The target is a DUF3828 domain-containing protein from Sulfurimonas. Its site combines a helical stretch of aromatic and charged side chains with neighboring strands and loops, and the binder is a 70-residue minibinder with two helices.

Target sequence: MTKYFIFYIFFSLTIFASEVDNKPFRELVVSYNHGVLLAAKKKKFDHLQEYLTQEIYFKTWIWLESYQDNYLFMDALLLGIKFGEFNQDGITATLDTHEKWKYRYIDIFRKKVSSEPVKTDYDMRYFFIQLEDGTWKINHIKIIKEVNTPIEDK

Starting binder: MEDESVPASPFRMFPRFMFDFLDELFKYYSSEPPEGSEERRKEFYKYVKRILSKYLAKYLRKFRRESRRR

Predicted structure:
Amino acid sequence: MTKYFIFYIFFSLTIFASEVDNKPFRELVVSYNHGVLLAAKKKKFDHLQEYLTQEIYFKTWIWLESYQDNYLFMDALLLGIKFGEFNQDGITATLDTHEKWKYRYIDIFRKKVSSEPVKTDYDMRYFFIQLEDGTWKINHIKIIKEVNTPIEDK
Amino acid sequence: MEDESVPASPFRMFPRFMFDFLDELFKYYSSEPPEGSEERRKEFYKYVKRILSKYLAKYLRKFRRESRRR
Repeated sequence: MTKYFIFYIFFSLTIFASEVDNKPFRELVVSYNHGVLLAAKKKKFDHLQEYLTQEIYFKTWIWLESYQDNYLFMDALLLGIKFGEFNQDGITATLDTHEKWKYRYIDIFRKKVSSEPVKTDYDMRYFFIQLEDGTWKINHIKIIKEVNTPIEDK
Repeated sequence: MEDESVPASPFRMFPRFMFDFLDELFKYYSSEPPEGSEERRKEFYKYVKRILSKYLAKYLRKFRRESRRR
């Protein structure tokens, strides 16, 4: 009786610890995506440096600013995100997601919508690196699969 | 790009094309590093952004012209 109770507690703790171990990485992905949407709307990019290493930060900045230089503002909505496989090996980690997005571009100079809204399904892989101070950041983002779907009536 | 049809819409490039394209550019410039400073790297990033902005502007004009022919 007692030995099975102790074994059961140990098994339960192992399961709980495993789920908690990837929570900071899920939070980074969510914070990054929220930060991109904020940057697209308000041209405030500095907060992205909290989530991104310098190279991926500048790639994100170049992407958004090149469109905004042409008066194209991304109007996007994250419809849903599901987290998948997580792997950690020392100071590196990966987290897979399935993401559903709806987006369009608005031409603020011509004062009209430049594109029809598109639903996009992504399979993504986020790569993380741990800095010397113990902080984790997104170091690379890979799009595994992208499927664009016309928006349909319900 | 050697498409015979209407050019692909630039409005469907949520980050896939830009990240892959920037990855190739960064490999090239990283393998020939400018001398040392964070300031010089920031100038490189600004230069790349300016080129892409001009290229996107030219592409948008072509895309809009071709779309009006319909």

Nothing here is measured experimentally: all structures and binding effects are computed predictions. Each candidate makes its swaps in the best binder so far, called the parent sequence.

Problem. Binder Leu60, in the second helix, rests against target Asn70 and Leu72. In which direction does Leu60Ile push predicted binding?

Solution. Upward, and Ile60 enters the parent sequence. It only grazes target Leu72, but binder Arg12 gains a backbone hydrogen bond to target Tyr105 and a salt bridge to Glu146. The benefit may come indirectly, from how the binder settles.

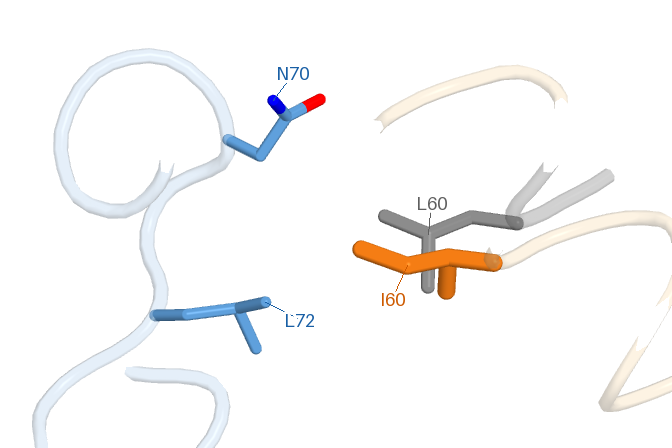
Leu60Ile near target Asn70 and Leu72, with the old side chain gray, the new one orange and target residues blue. These views use one predicted model apiece and draw its polar contacts as dashes; the text follows the consensus of the predictions, so the two can differ.

Problem. Binder Phe19, in the first helix, lies against target Trp63. Evaluate the effect of Phe19Ile on predicted affinity.

Solution. Predicted affinity decreases sharply, and no reliable bound arrangement emerges. Isoleucine probably cannot replace a flat ring against tryptophan's broad surface.

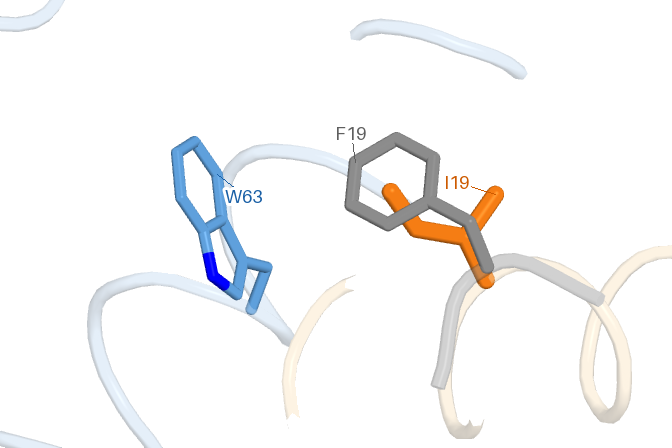
Phe19Ile beside target Trp63.

Problem. In the first helix, binder Pro10 hydrogen-bonds through its backbone to target Tyr67, while binder Leu22 contacts target Lys59 and Ile62. Does Pro10Ala+Leu22Phe leave predicted binding better or worse?

Solution. Much worse, with no dependable placement on the target. Losing proline's rigidity or crowding Ile62 with a ring could each be responsible.

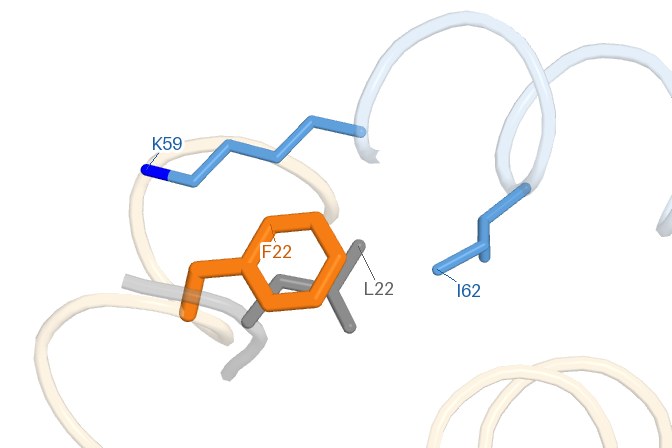
Leu22Phe beside target Lys59 and Ile62.

Problem. Binder Phe11, early in the first helix, nestles against target Leu72, Tyr105 and Ser115, with a backbone hydrogen bond to Tyr103. Binder Leu56, in the second, covers target Ser66 and Tyr67. Does Phe11Tyr+Leu56Ser do anything to predicted binding?

Solution. Yes, it weakens it greatly in the model, leaving the complex uncertain. Tyrosine's hydroxyl may fit poorly, or serine may uncover Tyr67; the pair cannot tell us which.

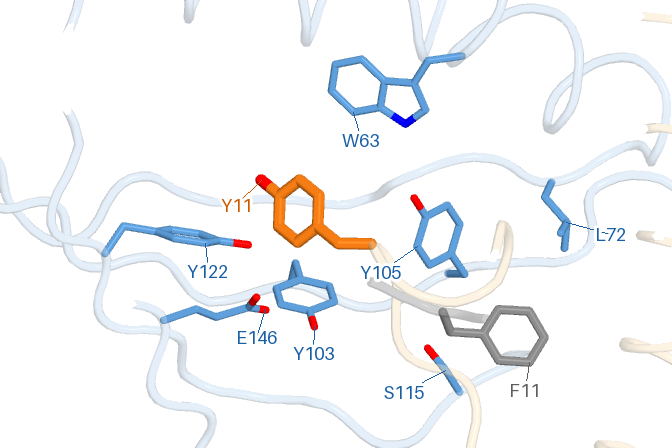
Phe11Tyr, laid onto the parent's pose, among target residues including Leu72, Tyr103 and Tyr105.

Problem. In the second helix, binder Lys46 just brushes target Trp61, and binder Ile60 target Leu72. Would Lys46Gly+Ile60Ser likely compromise the binder's modelled hold?

Solution. Yes, severely: no convincing complex is predicted. Such light contacts hardly explain it. Glycine may loosen the helix, or serine may remove useful nonpolar bulk.

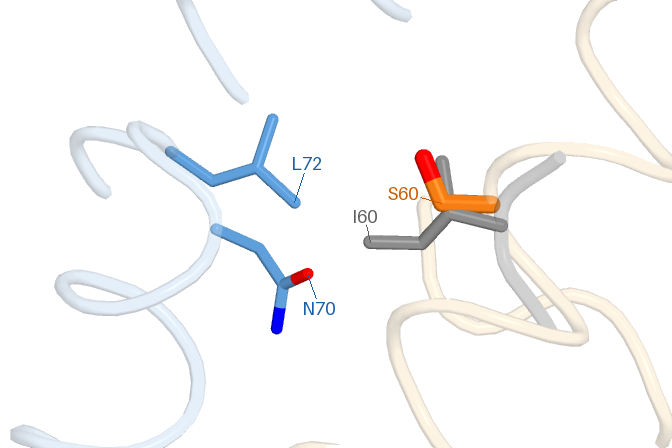
Ile60Ser near target Asn70 and Leu72.

Problem. Binder Phe11 still sits against target Leu72, Tyr105 and Ser115. Would Phe11Ile hurt how the binder is expected to stick?

Solution. Yes, it is predicted to hurt badly, and the binder finds no trustworthy position. Isoleucine is also hydrophobic, so shape is the likely trouble: it branches right beside the backbone.

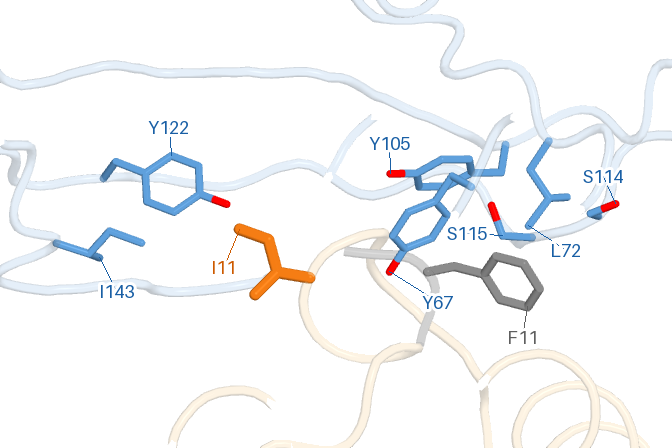
Phe11Ile, laid onto the parent's pose, among target residues including Tyr67, Leu72 and Tyr105.

Problem. Binder Arg12, in the first helix, has a backbone hydrogen bond to target Tyr105 and a salt bridge to Glu146. In which direction does Arg12Trp push predicted binding?

Solution. Steeply downward. Trp12 settles against target Tyr67 and Leu72 instead, the binder shifts, and binder Pro10 and Phe11 lose their backbone hydrogen bonds. The large ring seems to pull this segment out of place.

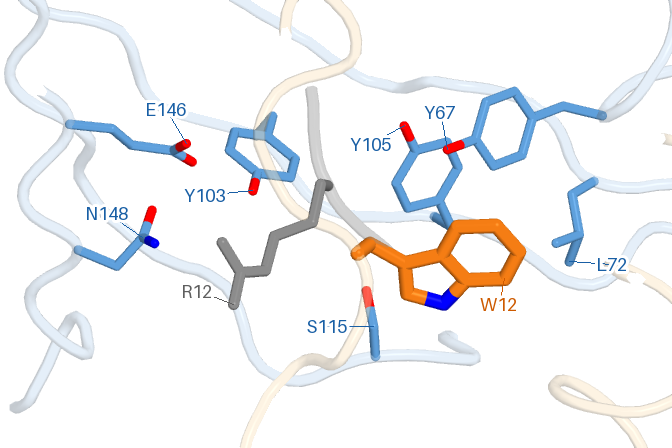
Arg12Trp with target residues including Tyr67, Leu72, Tyr105 and Glu146.

Problem. Binder Arg12 retains its links to target Tyr105 and Glu146, and binder Ala57, in the second helix, skims target Asn70. Evaluate the effect of Arg12Gln+Ala57Gly on predicted affinity.

Solution. Predicted affinity increases, and both swaps join the parent sequence. Gln12 keeps the backbone bond to target Tyr105, while Gly57 still skims Asn70. The salt bridge appears dispensable, and a slim polar side chain may suffice, though neither swap can claim the gain alone.

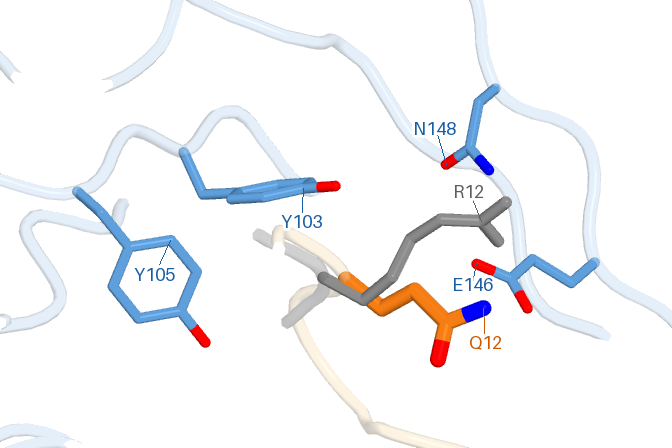
Arg12Gln beside target Tyr103, Tyr105, Glu146 and Asn148.

Problem. Binder loop residues Pro7 and Ala8 have no lasting target contact, and binder Leu52, in the second helix, scarcely reaches target Ile62 and Ser66. Does Pro7Phe+Ala8Gly+Leu52Met leave predicted binding better or worse?

Solution. Neither; it looks about equal, so the parent sequence stays. The loop residues remain free, and Met52 now presses on target Ile62. Binder Lys49 gains packing with target Asp69 while binder Lys42 loses it with target Phe58, so the changes may cancel.

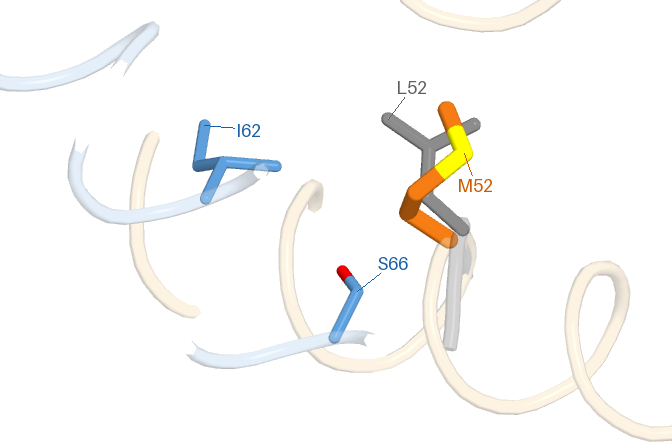
Leu52Met beside target Ile62 and Ser66.

Problem. Binder Ser5 lies free in the loop, binder Pro15 in the first helix rests on target Trp63, and binder Leu52 grazes target Ile62 and Ser66. Does Ser5Ala+Pro15Asn+Leu52Met do anything to predicted binding?

Solution. Yes, it strengthens it in the model, and all three swaps carry forward. Asn15 lies against target Tyr67 and hydrogen-bonds to it, Met52 contacts target Ile62 and Ser66, and Ala5 stays free. Binder Val6 gains target Asn148, Thr149 and Pro150, although binder residues 10 to 12 lose backbone hydrogen bonds. Asparagine's amide plausibly suits tyrosine, but the credit belongs to the set.

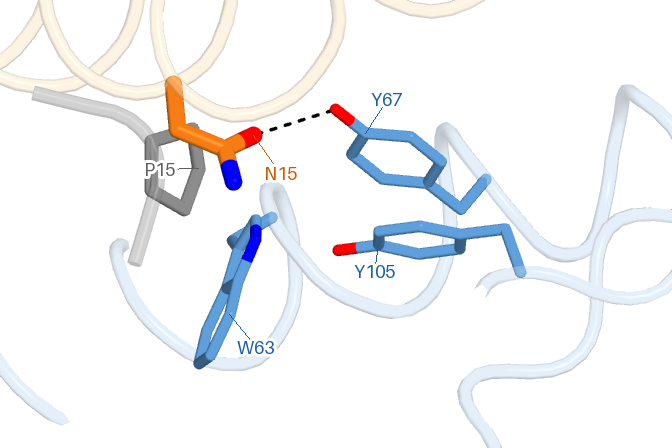
Pro15Asn among target Trp63, Tyr67 and Tyr105.

Problem. Binder Pro7 now has a backbone hydrogen bond to target Asn148. In the first helix, binder Leu22 contacts target Lys59 and Ile62, and binder Ser30 brushes target Glu55. Would Pro7Phe+Leu22Ile+Ser30Arg likely compromise the modelled hold?

Solution. Yes, the predicted hold is far weaker. Yet Phe7 still bonds to target Asn148, Ile22 keeps both partners, and Arg30 forms a salt bridge with target Glu55. Binder Val6 loses target Thr149 and Pro150, and isoleucine may suit the helix less well, but the contacts give no clear culprit.

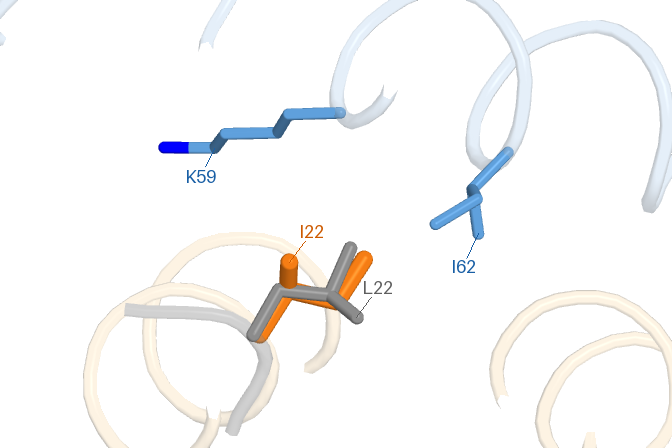
Leu22Ile beside target Lys59 and Ile62.

Problem. Binder loop residue Ser9 grazes target Val118 and Asn148, binder Phe11 contacts target Tyr67, Leu72, Tyr105 and Ser115, and binder Ser30 brushes target Glu55. Would Ser9Leu+Phe11Leu+Ser30Arg hurt how the binder is expected to stick?

Solution. No, there is likely no real effect, and the parent sequence stands. Leu9 leans on target Val118 and Asn148, Leu11 holds Tyr67 and Tyr105, and Arg30 pairs with Glu55. Binder Ala8 gains contacts as Val6 loses its own. Leucine branches farther from the backbone than isoleucine, which may be why it is tolerated at position 11 in this company.

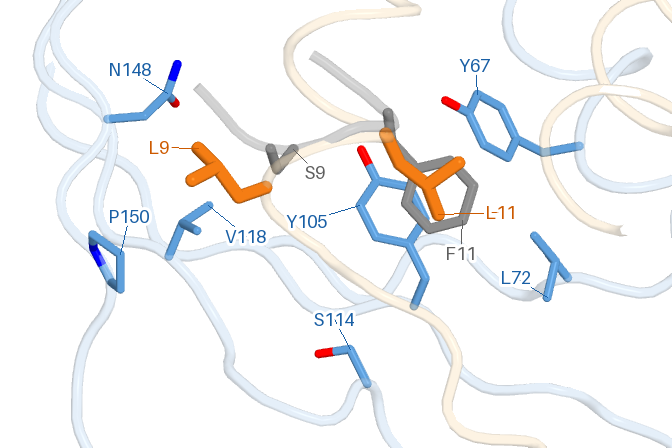
Phe11Leu and Ser9Leu with target residues including Tyr67, Tyr105, Val118 and Asn148.

Problem. Binder Pro7 bonds to target Asn148, and binder Phe26, in the first helix, lies across target Glu55 and Lys59. In which direction does Pro7Phe+Phe26Asn push predicted binding?

Solution. Far downward. Phe7 spreads over target Val118, Asn148, Thr149 and Pro150, while binder Val6 loses the last three. Asn26 hardly reaches target Glu55. Even charged side chains have nonpolar stems, and losing the ring that covers them may contribute.

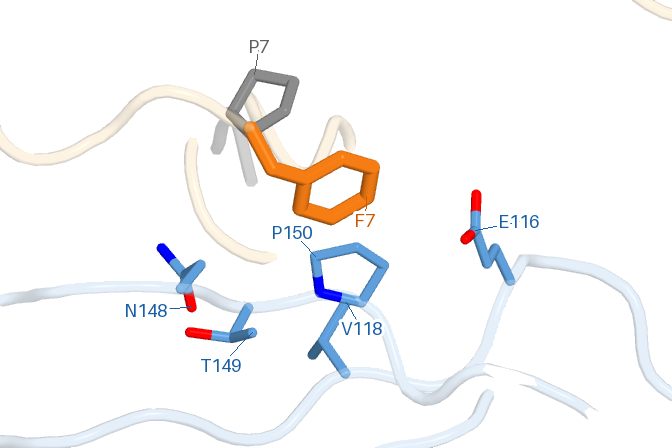
Pro7Phe with target Glu116, Val118, Asn148, Thr149 and Pro150.

Problem. Binder Arg16, in the first helix, forms a salt bridge with target Glu146. Evaluate the effect of Arg16Pro on predicted affinity.

Solution. Predicted affinity decreases greatly. Pro16 touches target Ile143, the salt bridge disappears, and binder Val6 loses its contacts. Proline lacks both the charge and a backbone hydrogen to donate within the helix, and either could matter.

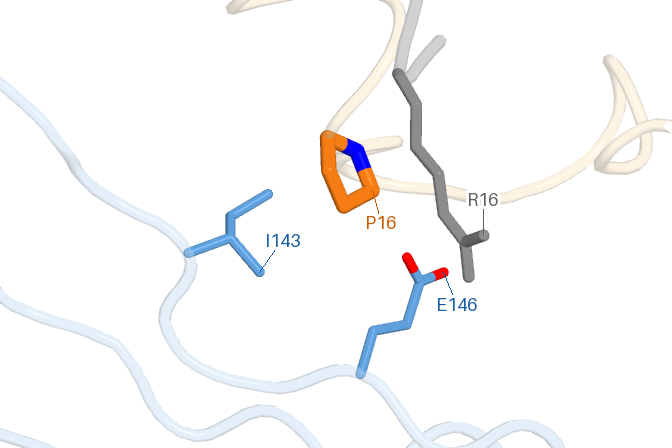
Arg16Pro beside target Ile143 and Glu146.

Problem. Binder Pro7 bonds to target Asn148, and binder Phe11 contacts target Tyr67, Leu72, Tyr105 and Ser115. Binder Ser53, in the second helix, touches target Ser66 and hydrogen-bonds to Asp69 and, through its backbone, Asn70. Does Pro7Phe+Phe11Leu+Ser53Thr leave predicted binding better or worse?

Solution. Worse. Phe7 touches target Asn148 without the hydrogen bond, Leu11 keeps Tyr67 and Tyr105, and Thr53 loses Asp69. Binder Val6 also lets go. Threonine's extra methyl may misdirect its hydroxyl, though the losses could simply add up.

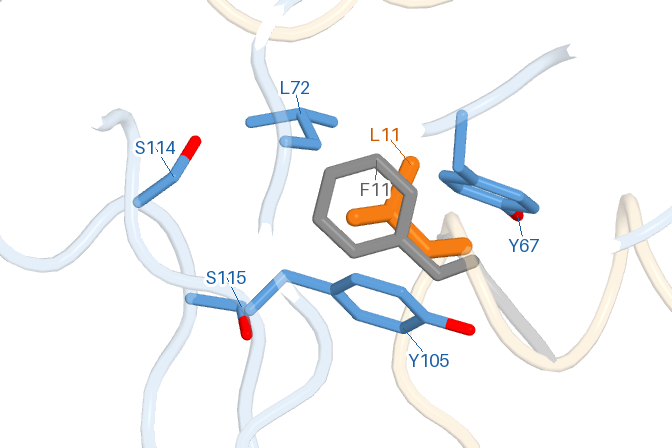
Phe11Leu among target Tyr67, Leu72, Tyr105, Ser114 and Ser115.

Problem. Binder Glu2 lies free in the loop, binder Phe11 contacts target Tyr67, Leu72, Tyr105 and Ser115, and binder Phe26 covers target Glu55 and Lys59. Does Glu2Ser+Phe11Leu+Phe26Asn do anything to predicted binding?

Solution. Yes, it weakens it greatly in the model. Ser2 grazes target Thr149 and Pro150, Leu11 leans on Tyr105 with a backbone bond to Tyr67, and Asn26 only brushes Glu55 and Lys59. Both candidates with Asn26 fare very poorly, making it the leading suspect, although it is never tested alone.

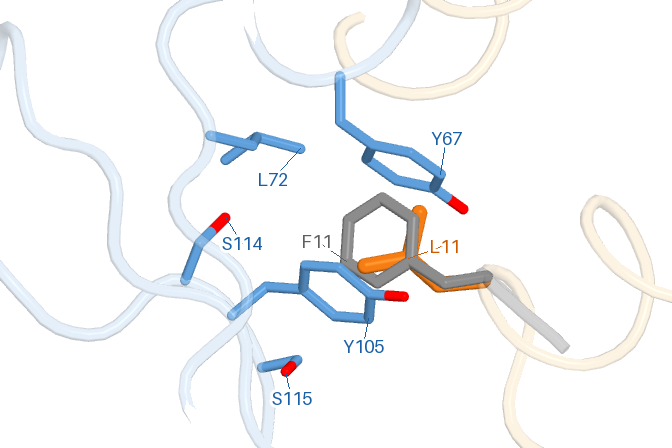
Phe11Leu beside target Tyr67, Leu72, Tyr105, Ser114 and Ser115.

The best design carries Ser5Ala+Arg12Gln+Pro15Asn+Leu52Met+Ala57Gly+Leu60Ile. It is predicted to bind far better than the starting binder, with a confidently modelled interface.

Final binder: MEDEAVPASPFQMFNRFMFDFLDELFKYYSSEPPEGSEERRKEFYKYVKRIMSKYLGKYIRKFRRESRRR

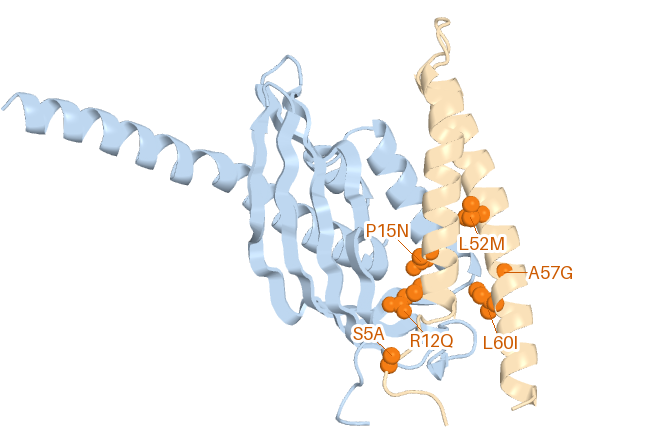
The whole final complex, with the target pale blue, the binder pale orange and side chains that differ from the start as orange spheres.

Along the binder's first helix, the predictions favor Phe19 against target Trp63 and Phe11 against target Tyr67, Leu72 and Tyr105, with leucine a possible substitute at 11. Less directly, they support Leu22 on target Lys59 and Ile62, and Phe26 over Glu55 and Lys59. Polar binder residues complete this face: Gln12 hydrogen-bonds to target Tyr103, Thr120 and Asn148, Asn15 bonds to target Tyr67, and Arg16 pairs with target Glu146.

On the second helix, the favored design places nonpolar Met52, Leu56 and Ile60 along target Ile62, Ser66, Tyr67 and Leu72, with a small hydroxyl at binder position 53 for target Asp69. In the binder's loop, Val6 and Pro7 hold the target near Asn148.

The predictions argue most clearly against isoleucine at binder positions 11 and 19, tryptophan at 12 and proline at 16. Small polar residues at 26, 56 and 60 are also suspect, though only from combined swaps. New contacts alone do not ensure a predicted gain, since they often come at the cost of existing ones.